The binder covers a patch of loops toward the end of the target chain, where exposed backbone lies among greasy side chains and a few charged ones. The target is a leucine-rich repeat domain-containing protein from Prevotella sp. P5-126, possibly just one domain of it. The binder is a nanobody, numbered sequentially along its chain. Every structure and every gain, loss or tie described here is computed, not measured.

Target sequence: MGLKCYTVYNGTKIIGDNAFYISKIESIISPNGLTCIGNAAFCGCANLKEIKLPDTLTEIGEGAFCGCI

Starting nanobody, the first parent sequence: QVQLVESGGGLVQAGGSLKVSCAASGRTFRIILMAWFRQAPGKEREFVSGINLYGNTKYADSVKGRFTISRDNTKNTVSLQMDSLKPEDTAVYYCAALLNYTRYINNPNRWDYWGQGTQVTVSS

Modelled complex:
């Protein structure tokens, strides 16, 4: 995960636990139909500018955006 | 799909303290960021303080050290404790919520849900 911009595969229902933990990403394009963001998925993403989350999202794991402010 | 209601505003003497609170209802599990903005007469709405799901905070320089934002995820509330109040703090205080993440939290145009505001008046 050294890329600054990352597109999640457009069929993905779940972004897994720690998927972008301490990643250097600046943005991500969330897939339509995403239902779950796992524990600590974006924890420590210090360069993260924006993530738009779809209306299908029903779960956000513990610490998913920890350190993002 | 999120409703925000502020409370706790009022009149206070300079040097005093006041706590304003904001209750969220609706799809509250989706609220990634919450913030307080304020607007004085004849001025643009300005960022005061923000907080994420996990208690990480940011403050405008003008209020740092005097104001404390807190969030109770069990009650779905965000509060602003305002100490050492000055007449310049007189404004309508607005609660805001965002169901997405952005680092550009100082920009009021990036926020989707707003309360009706609560008046804080600091007399000299």
């Amino acid at each position: 995960m050294g890329l600054k911009c990352y597109t999640v595969y457009n069929g993905t229902k779940i972004i897994g636990d720690n998927a972008f933990y301490i990643s250097k990403i600046e943005s991500i394009i969330s897939p339509n139909g995403l239902t779950c963001i796992g524990n600590a998925a974006f924890c420590g993403c210090a360069n993260l500018k924006e993530i738009k989350l779809p209306d299908t999202l029903t779960e956000i794991g513990e610490g998913a955006f920890c350190g993002c402010i | 799909q999120v409703q925000l209601v502020e409370s706790g505003g009022g009149l206070v003497q300079a040097g005093g303290s006041l706590k304003v609170s904001c209750a969220a209802s609706g799809r509250t599990f989706r609220i990634i960021l919450m913030a307080w903005f304020r607007q004085a007469p004849g001025k643009e709405r300005e960022f005061v303080s923000g907080i994420n799901l996990y208690g990480n905070t940011k403050y405008a320089d003008s209020v740092k050290g005097r104001f404390t934002i807190s969030r109770d995820n069990t009650k779905n509330t965000v509060s602003l404790q305002m100490d050492s109040l000055k007449p310049e703090d007189t404004a309508v205080y607005y609660c805001a919520a965002l169901l997405n993440y952005t680092r550009y939290i100082n920009n009021p145009n990036r926020w989707d849900y707003w309360g009706q505001g609560t008046q804080v008046t600091v007399s000299s």

On the target, the patch runs from Cys45 to Ile69. Leu53, Leu57, Ile60, Phe65 and Ile69 offer hydrophobic surface, while Lys49, Glu50 and Asp55 carry charge. The nanobody meets it with all three of its binding loops, CDR1, CDR2 and CDR3. Each design below is compared with the parent sequence, which is replaced only when a design is predicted to bind better.

## Design 1: Tyr101Phe with Arg110Tyr

Problem: Both replacements are in CDR3. One removes a hydroxyl from an aromatic ring, and the other exchanges a positive charge for a ring. What happens to predicted binding?

Solution: The pair is predicted to be harmless, with no real change. Phe101 still covers target Leu48, Lys49, Glu50, Phe65 and Cys68, and adds Ile51 and Ile69. Tyr110 only grazes Glu50, where Arg110 formed a salt bridge. The ring at 101 probably matters more than its hydroxyl, though the two effects are not separated.

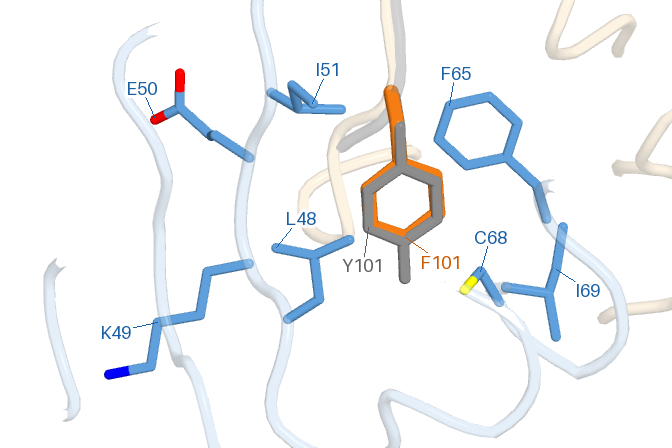
Close-up of Tyr101Phe, with the old side chain gray, the new one orange, and target residues Leu48, Lys49, Glu50, Ile51, Phe65, Cys68 and Ile69 blue. Each close-up shows one of several predicted models, with close polar atoms joined by dashes; some don't hold up in repeat predictions, and the text doesn't count them.

## Design 2: Arg103Tyr

Problem: Arg103 sits in the middle of CDR3. Can a tyrosine take its place?

Solution: This replacement is predicted to diminish binding. In the parent sequence, the Arg103 side chain hydrogen-bonds to the backbone of target Ala46 and packs against Asn47 and Lys49, while its own backbone pairs with that of Lys49. The model cannot place Tyr103 reliably. A likely reason is that tyrosine lacks arginine's charged, hydrogen-bonding end.

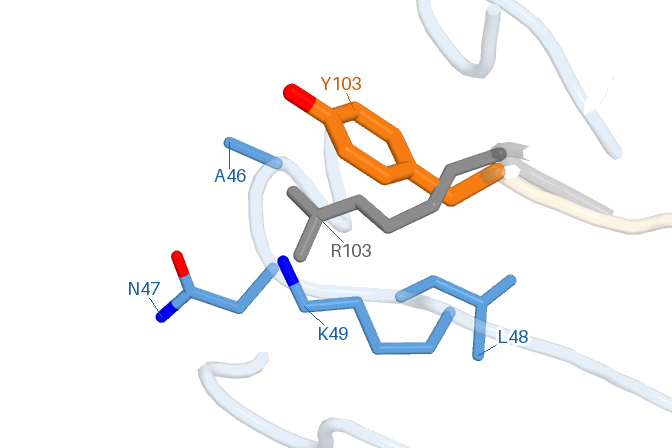
Close-up of Arg103Tyr beside target residues Ala46, Asn47, Leu48 and Lys49.

## Design 3: Thr102Asp, Arg103Lys and Tyr104Asn

Problem: Three neighbors in CDR3 change together: one gains a negative charge, one keeps its positive charge, and one loses its ring. Does the loop tolerate this?

Solution: The trio is predicted to be harmful. Before the change, Thr102 hydrogen-bonds to target Glu50, Arg103 holds Ala46 and Lys49, and Tyr104 packs on Lys49 and Glu50. None of the three new residues is placed with confidence. Asp102 would bring a negative charge near Glu50, a plausible part of the trouble, but the trial cannot divide the blame.

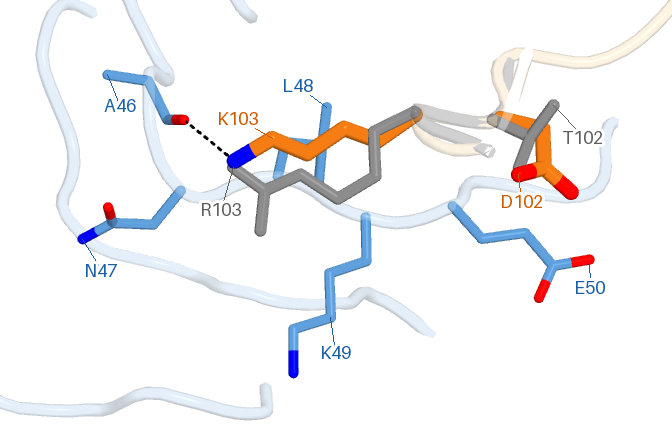
Close-up of Thr102Asp and Arg103Lys beside target residues Ala46, Asn47, Leu48, Lys49 and Glu50.

## Design 4: Phe29Gln with Thr57Phe

Problem: A CDR1 phenylalanine becomes polar, while a CDR2 threonine becomes aromatic. Do the two changes matter?

Solution: Predicted binding is essentially unchanged. Phe29 packs on target Leu57 and Thr58, whereas Gln29 just brushes Ile60. Residue 57 of the binder stays at the margin of Ile69 in either form, and Asn56 loses its packing there. The contact at Phe29 is apparently dispensable, unless the second replacement hides a cost.

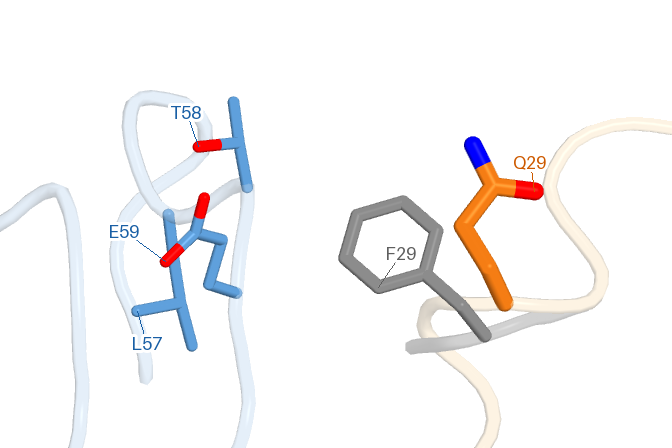
Close-up of Phe29Gln beside target residues Leu57, Thr58 and Glu59.

## Design 5: Thr57Gly with Lys58Thr

Problem: Two adjacent CDR2 side chains are trimmed. Does the interface miss them?

Solution: The design is predicted to be neutral. Thr57 and Lys58 lie at the fringe of target Ile69, and their replacements make no lasting contact. Elsewhere Ile32 leaves Phe65, and Asn52 gives up its hydrogen bond to the backbone of Cys68, while Tyr101 gains one there. The edge of CDR2 seems to contribute little.

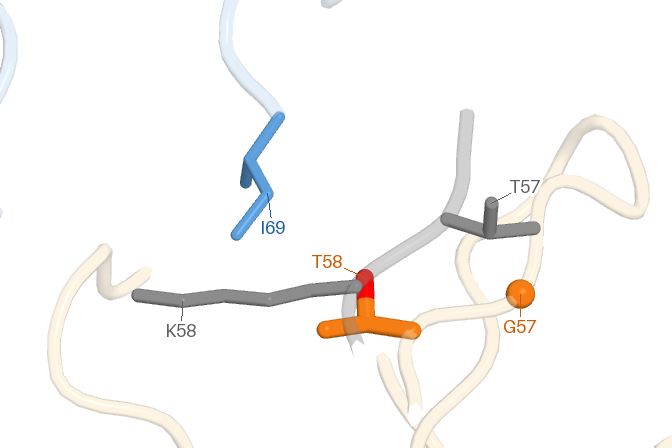
Close-up of Lys58Thr and Thr57Gly beside target residue Ile69.

## Design 6: Thr57Leu

Problem: Position 57 of the binder now receives a greasy side chain on its own. Does it find a use for it?

Solution: No difference is predicted. Leu57 skims target Ile69 just as Thr57 does, so the added hydrophobic bulk is probably too peripheral to count.

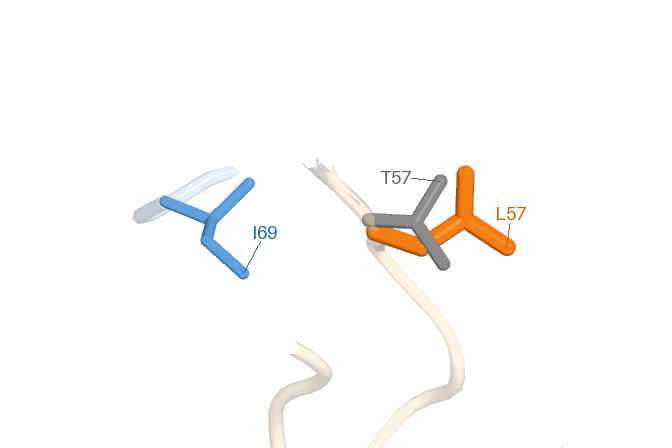
Close-up of Thr57Leu beside target residue Ile69.

## Design 7: Asn52Ile

Problem: Asn52 is a polar CDR2 residue. What follows when it becomes a purely hydrophobic isoleucine?

Solution: The single replacement is predicted to boost binding greatly, and it gives the new parent sequence. Asn52 hydrogen-bonds to the backbone of target Cys68; Ile52 gives that up and packs on Phe65 and Ile69. A greasy side chain presumably suits these hydrophobic neighbors better. Arg27 also gains a salt bridge with Asp55, while Tyr54 loses some contacts and gains packing on Gly61.

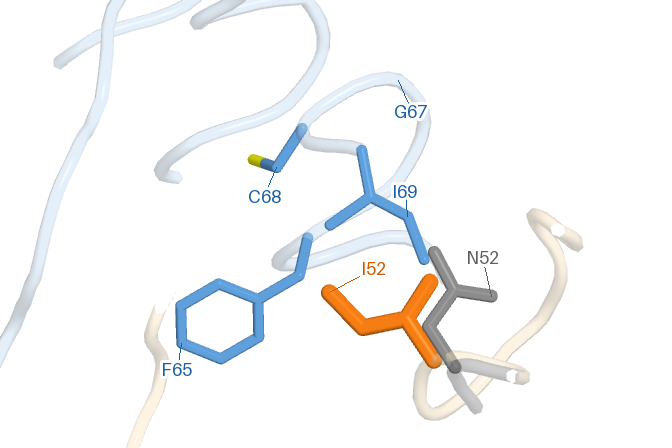
Close-up of Asn52Ile beside target residues Phe65, Gly67, Cys68 and Ile69.

## Design 8: Tyr54Arg with Arg103Pro

Problem: A CDR2 tyrosine becomes arginine, and the CDR3 arginine becomes proline. Does the new charge make up for the lost one?

Solution: Together they are predicted to diminish binding. Arg54 forms a salt bridge with target Glu62, but loses Tyr54's packing on Gly61. Pro103 still packs on Lys49 and reaches Glu50, yet the hydrogen bonds to Ala46, Asn47 and Lys49 vanish. That loss is the likelier cause, since proline has no polar side chain, though position 54 may share it.

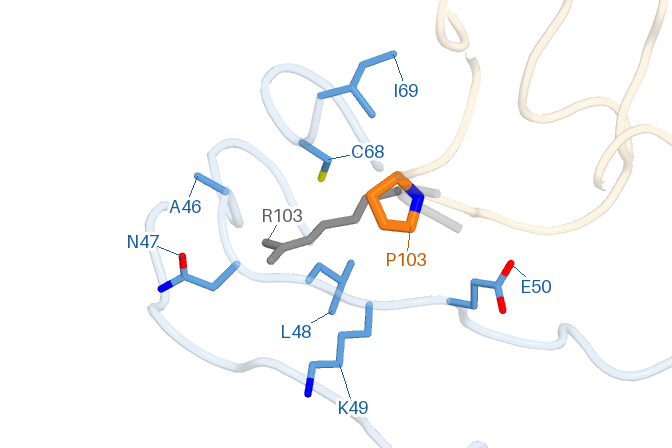
Close-up of Arg103Pro beside target residues Ala46, Asn47, Leu48, Lys49, Glu50, Cys68 and Ile69.

## Design 9: Phe29Lys, Asn56Asp and Trp111Tyr

Problem: One replacement falls in each binding loop: a ring becomes a charge in CDR1, an amide becomes an acid in CDR2, and one aromatic replaces another in CDR3. What is their joint effect?

Solution: The trio is predicted to be helpful and becomes the parent sequence. The direct contacts do not explain why. Lys29 merely grazes target Ile60, Asp56 keeps its packing on Ile69 but drops a hydrogen bond to Gly67, and position 111 has no steady contact before or after. Thr102 does regain its hydrogen bond to Glu50. No single replacement can claim the gain.

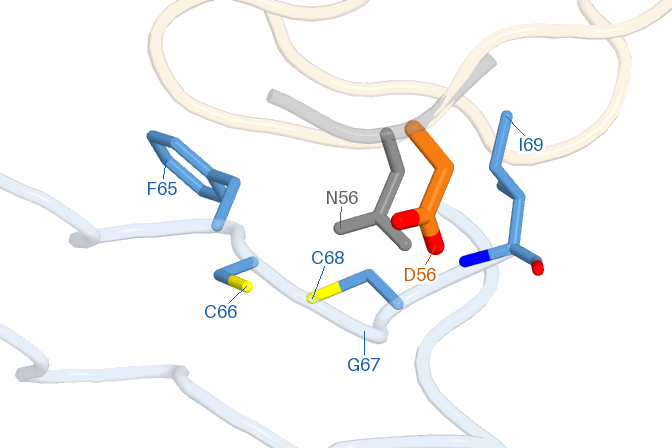
Close-up of Asn56Asp beside target residues Phe65, Cys66, Gly67, Cys68 and Ile69.

## Design 10: Leu99Phe with Tyr101Lys

Problem: Within CDR3, a leucine grows into a phenylalanine, and the central tyrosine becomes a lysine. Can a long charged chain stand in for the ring?

Solution: The design is predicted to be severely harmful. Tyr101 covers target residues from Leu48 to Ile51, along with Phe65, Cys68 and Ile69, whereas Leu99 only touches the edge of Leu53. Neither new residue has a reliable position. Lysine is a poor match for so much hydrophobic surface, which probably hurts, but Leu99Phe is not cleared.

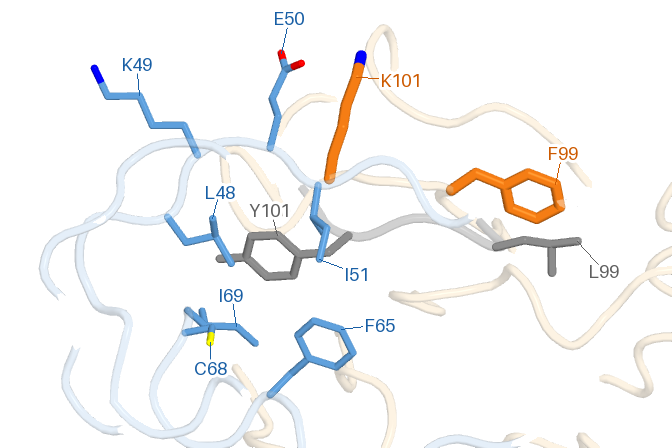
Close-up of Tyr101Lys and Leu99Phe beside target residues Leu48, Lys49, Glu50, Ile51, Phe65, Cys68 and Ile69.

## Design 11: Ile32Tyr, Tyr54Thr and Arg103Val

Problem: Each binding loop changes once: a hydroxylated ring enters CDR1, a ring leaves CDR2, and CDR3 loses its arginine. How does the interface respond?

Solution: Predicted binding falls sharply. The parent's Ile32 packs on target Leu53 and Phe65, Tyr54 on Gly61, Glu62 and Gly63, and Arg103 hydrogen-bonds to the backbone of Ala46, Leu48 and Cys68. The model is unsure of all three replacements. Valine cannot supply arginine's side-chain hydrogen bonds, one probable cost among several.

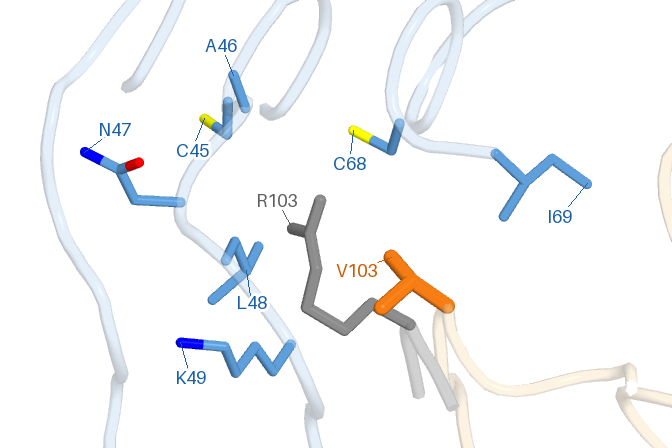
Close-up of Arg103Val beside target residues Cys45, Ala46, Asn47, Leu48, Lys49, Cys68 and Ile69.

## Design 12: Ile32Phe with Tyr54Ile

Problem: The aromatic ring in effect moves from CDR2 to CDR1. Is the exchange an even one?

Solution: It is predicted to be strongly harmful. Phe32 keeps target Leu53 and Phe65 and adds Ile60; Ile54 also reaches Ile60 but leaves Gly61. Farther away, Ile52 loses its packing on Ile69, and Arg110 its packing on Glu50. These modest shifts do not fully account for so large a drop, and the two replacements remain entangled.

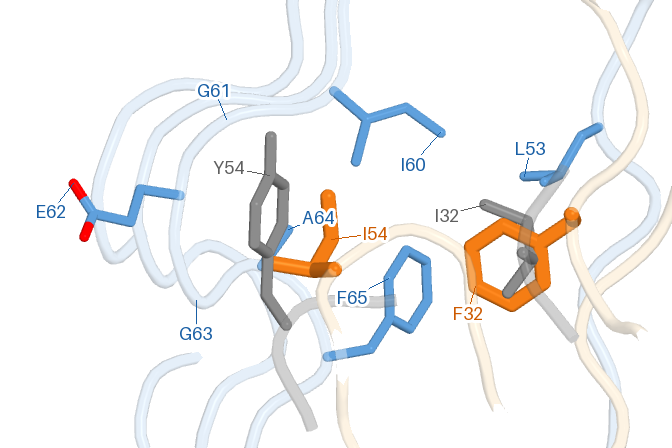
Close-up of Tyr54Ile and Ile32Phe beside target residues Leu53, Ile60, Gly61, Glu62, Gly63, Ala64 and Phe65.

## Design 13: Asp56Asn with Leu99Ser

Problem: Position 56 in CDR2 returns to its original asparagine, while a CDR3 leucine becomes a small polar serine. Does predicted binding hold?

Solution: The pair is predicted to diminish binding. Asn56 recovers its hydrogen bond to the backbone of target Gly67 and still packs on Ile69, so its contacts look better, not worse. Ser99 stays at the edge of Leu53, as Leu99 did. The salt bridge to Asp55 passes from Arg27 to Arg30, and Arg110 loses packing on Glu50. The contacts leave the result unexplained.

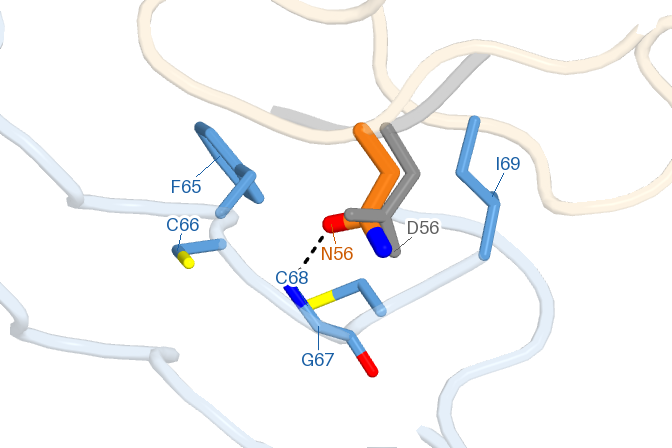
Close-up of Asp56Asn beside target residues Phe65, Cys66, Gly67, Cys68 and Ile69.

## Design 14: Tyr104Pro

Problem: A CDR3 tyrosine alone becomes proline. Is its ring needed?

Solution: This replacement is predicted to be very harmful. Tyr104 packs on target Lys49 and Glu50, while Pro104 holds no steady contact. Nearby, Thr102 loses its hydrogen bond to Glu50, and Tyr101 leaves Ile51. The missing aromatic surface, perhaps with a disturbed loop, is a reasonable explanation.

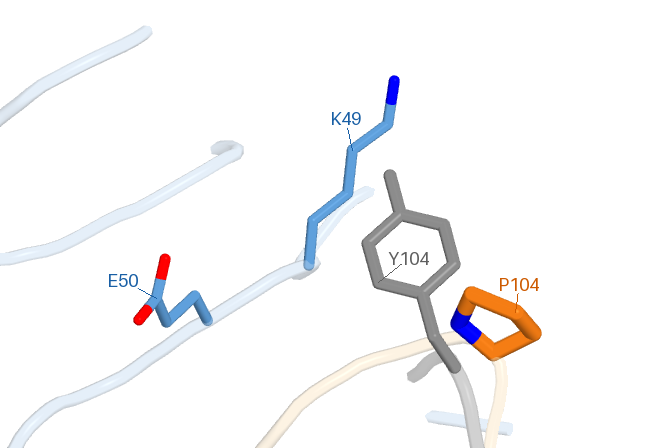
Close-up of Tyr104Pro beside target residues Lys49 and Glu50.

## Design 15: Asn100Trp, Tyr101Ile and Thr102Asn

Problem: Three consecutive CDR3 residues change, with the bulky ring moving one place earlier. Does the loop still fit?

Solution: A large loss of binding is predicted. Asn100 hydrogen-bonds to the backbone of target Leu53, Tyr101 spreads over the center of the patch, and Thr102 hydrogen-bonds to Glu50. All three replacements lack a trustworthy placement. Isoleucine is greasy but has no ring, which may be why it cannot replace Tyr101, though its neighbors changed too.

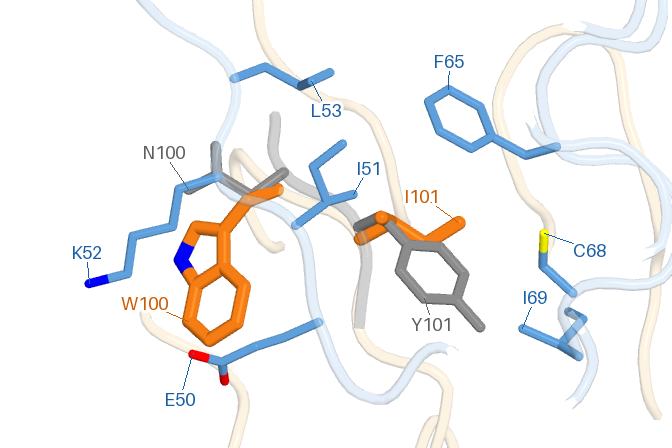
Close-up of Tyr101Ile and Asn100Trp beside target residues Glu50, Ile51, Lys52, Leu53, Phe65, Cys68 and Ile69.

## Design 16: Tyr104Phe

Problem: Position 104 now keeps its ring and loses only the hydroxyl. Is that enough?

Solution: The replacement is predicted to be harmless. Phe104 continues to pack on target Glu50, though no longer on Lys49. Asp56 picks up a hydrogen bond to the backbone of Cys68, and Arg110 loses packing on Glu50. The ring, not the hydroxyl, seems to be what this position needs.

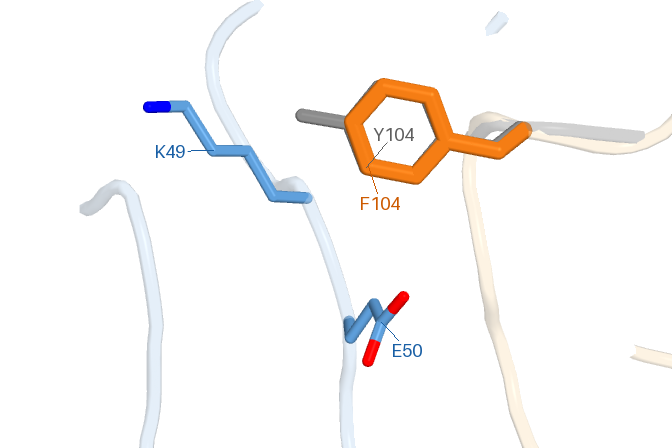
Close-up of Tyr104Phe beside target residues Lys49 and Glu50.

## Design 17: Asp56Thr with Arg103Ile

Problem: A CDR2 acid becomes threonine, and the CDR3 arginine becomes isoleucine. Can hydrophobic packing replace arginine's polar contacts?

Solution: Predicted binding drops heavily. Ile103 keeps its backbone pairing with target Lys49 and adds packing on Ile69, but the side-chain hydrogen bonds to Ala46, Leu48 and Cys68 are gone. Thr56 hardly reaches Ile69, and Arg27 loses its salt bridge with Asp55. An uncharged, nonpolar side chain at 103 is a likely contributor, not a proven sole cause.

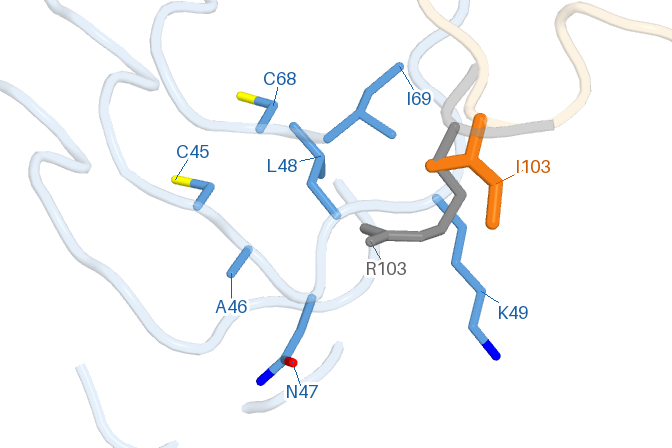
Close-up of Arg103Ile beside target residues Cys45, Ala46, Asn47, Leu48, Lys49, Cys68 and Ile69.

## Design 18: Leu53Phe with Ile105Leu

Problem: Two hydrophobic residues of the binder, one in CDR2 and one in CDR3, take other hydrophobic forms. Does shape alone make a difference?

Solution: The pair is predicted to boost binding and supplies the next parent sequence. The binder's Leu53 packs on target Ile60, while Phe53 only skims Phe65. Leu105 packs on Ile69, which Ile105 merely grazed. Tyr54 moves onto Ile60, and its backbone pairs with Ala64. Better hydrophobic contact from Leu105 may help, but the two replacements are not tested apart.

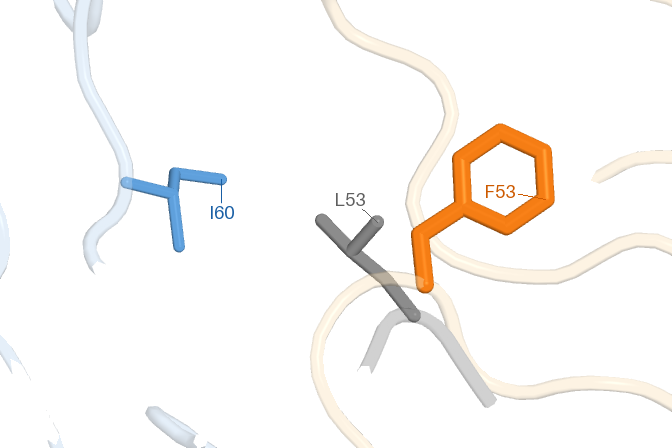
Close-up of Leu53Phe beside target residue Ile60.

## Design 19: Ile52Tyr, Thr102Gln and Leu105Lys

Problem: CDR2 exchanges isoleucine for tyrosine, while CDR3 takes a longer polar residue at 102 and a charge at 105. Does the interface adapt?

Solution: The trio is predicted to be severely harmful. Ile52 packs on target Phe65 and Ile69, Thr102 on Glu50, and Leu105 on Ile69. None of the replacements settles into a dependable position. A charged lysine beside Ile69 is an obvious mismatch, but the three effects cannot be separated.

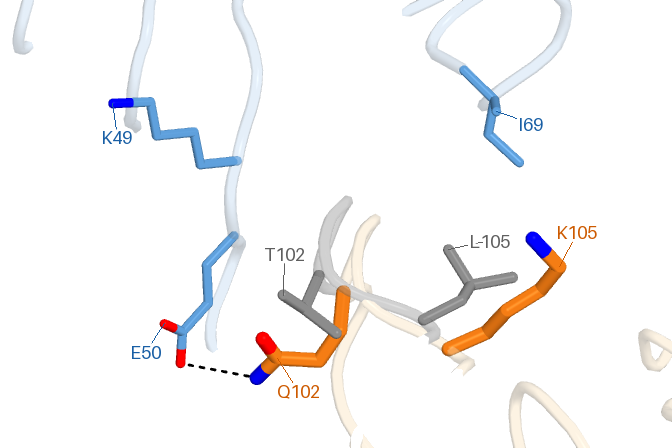
Close-up of Thr102Gln and Leu105Lys beside target residues Lys49, Glu50 and Ile69.

## The final design

The best design overall is the one completed by Leu53Phe with Ile105Leu. It is predicted to bind far better than the starting nanobody, and its modelled interface is confident.

Final nanobody: QVQLVESGGGLVQAGGSLKVSCAASGRTKRIILMAWFRQAPGKEREFVSGIIFYGDTKYADSVKGRFTISRDNTKNTVSLQMDSLKPEDTAVYYCAALLNYTRYLNNPNRYDYWGQGTQVTVSS

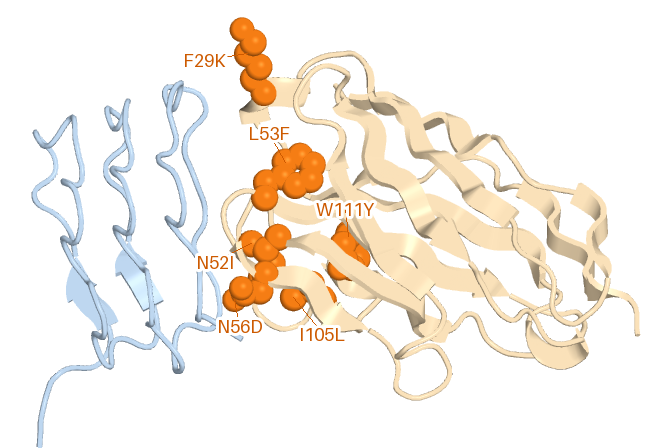
The whole final complex, with the target pale blue, the binder pale orange, and the side chains that differ from the start shown as orange spheres.

## What this target wants from a binder

The predictions favor a CDR3 that lies across target residues 45 to 53 and reaches Phe65 and Cys68. Its center, position 101, favors an aromatic side chain: phenylalanine is tolerated, whereas lysine and isoleucine appear only in designs that fare far worse. Position 104 also favors a ring, since phenylalanine is neutral and proline alone is very harmful. Position 103 favors arginine, whose side chain hydrogen-bonds to the target's backbone. Tyrosine alone is harmful there, and lysine, proline, valine and isoleucine all occur in losing combinations.

In CDR2, position 52 favors isoleucine against target Phe65 and Ile69, the clearest single gain. Position 105 in CDR3 probably favors leucine near Ile69, although that evidence is shared with Leu53Phe. Keeping Ile32, Tyr54, Asn100 and Thr102 is the cautious choice, because every design that changes them does worse, always with other replacements present. Aspartate at 56 looks favorable, but its contacts do not show why.

Positions 57 and 58 lie at the rim and offer little to gain. What the predictions advise against is placing charge on the hydrophobic patch, removing the rings at 101 and 104, or giving up the arginine at 103.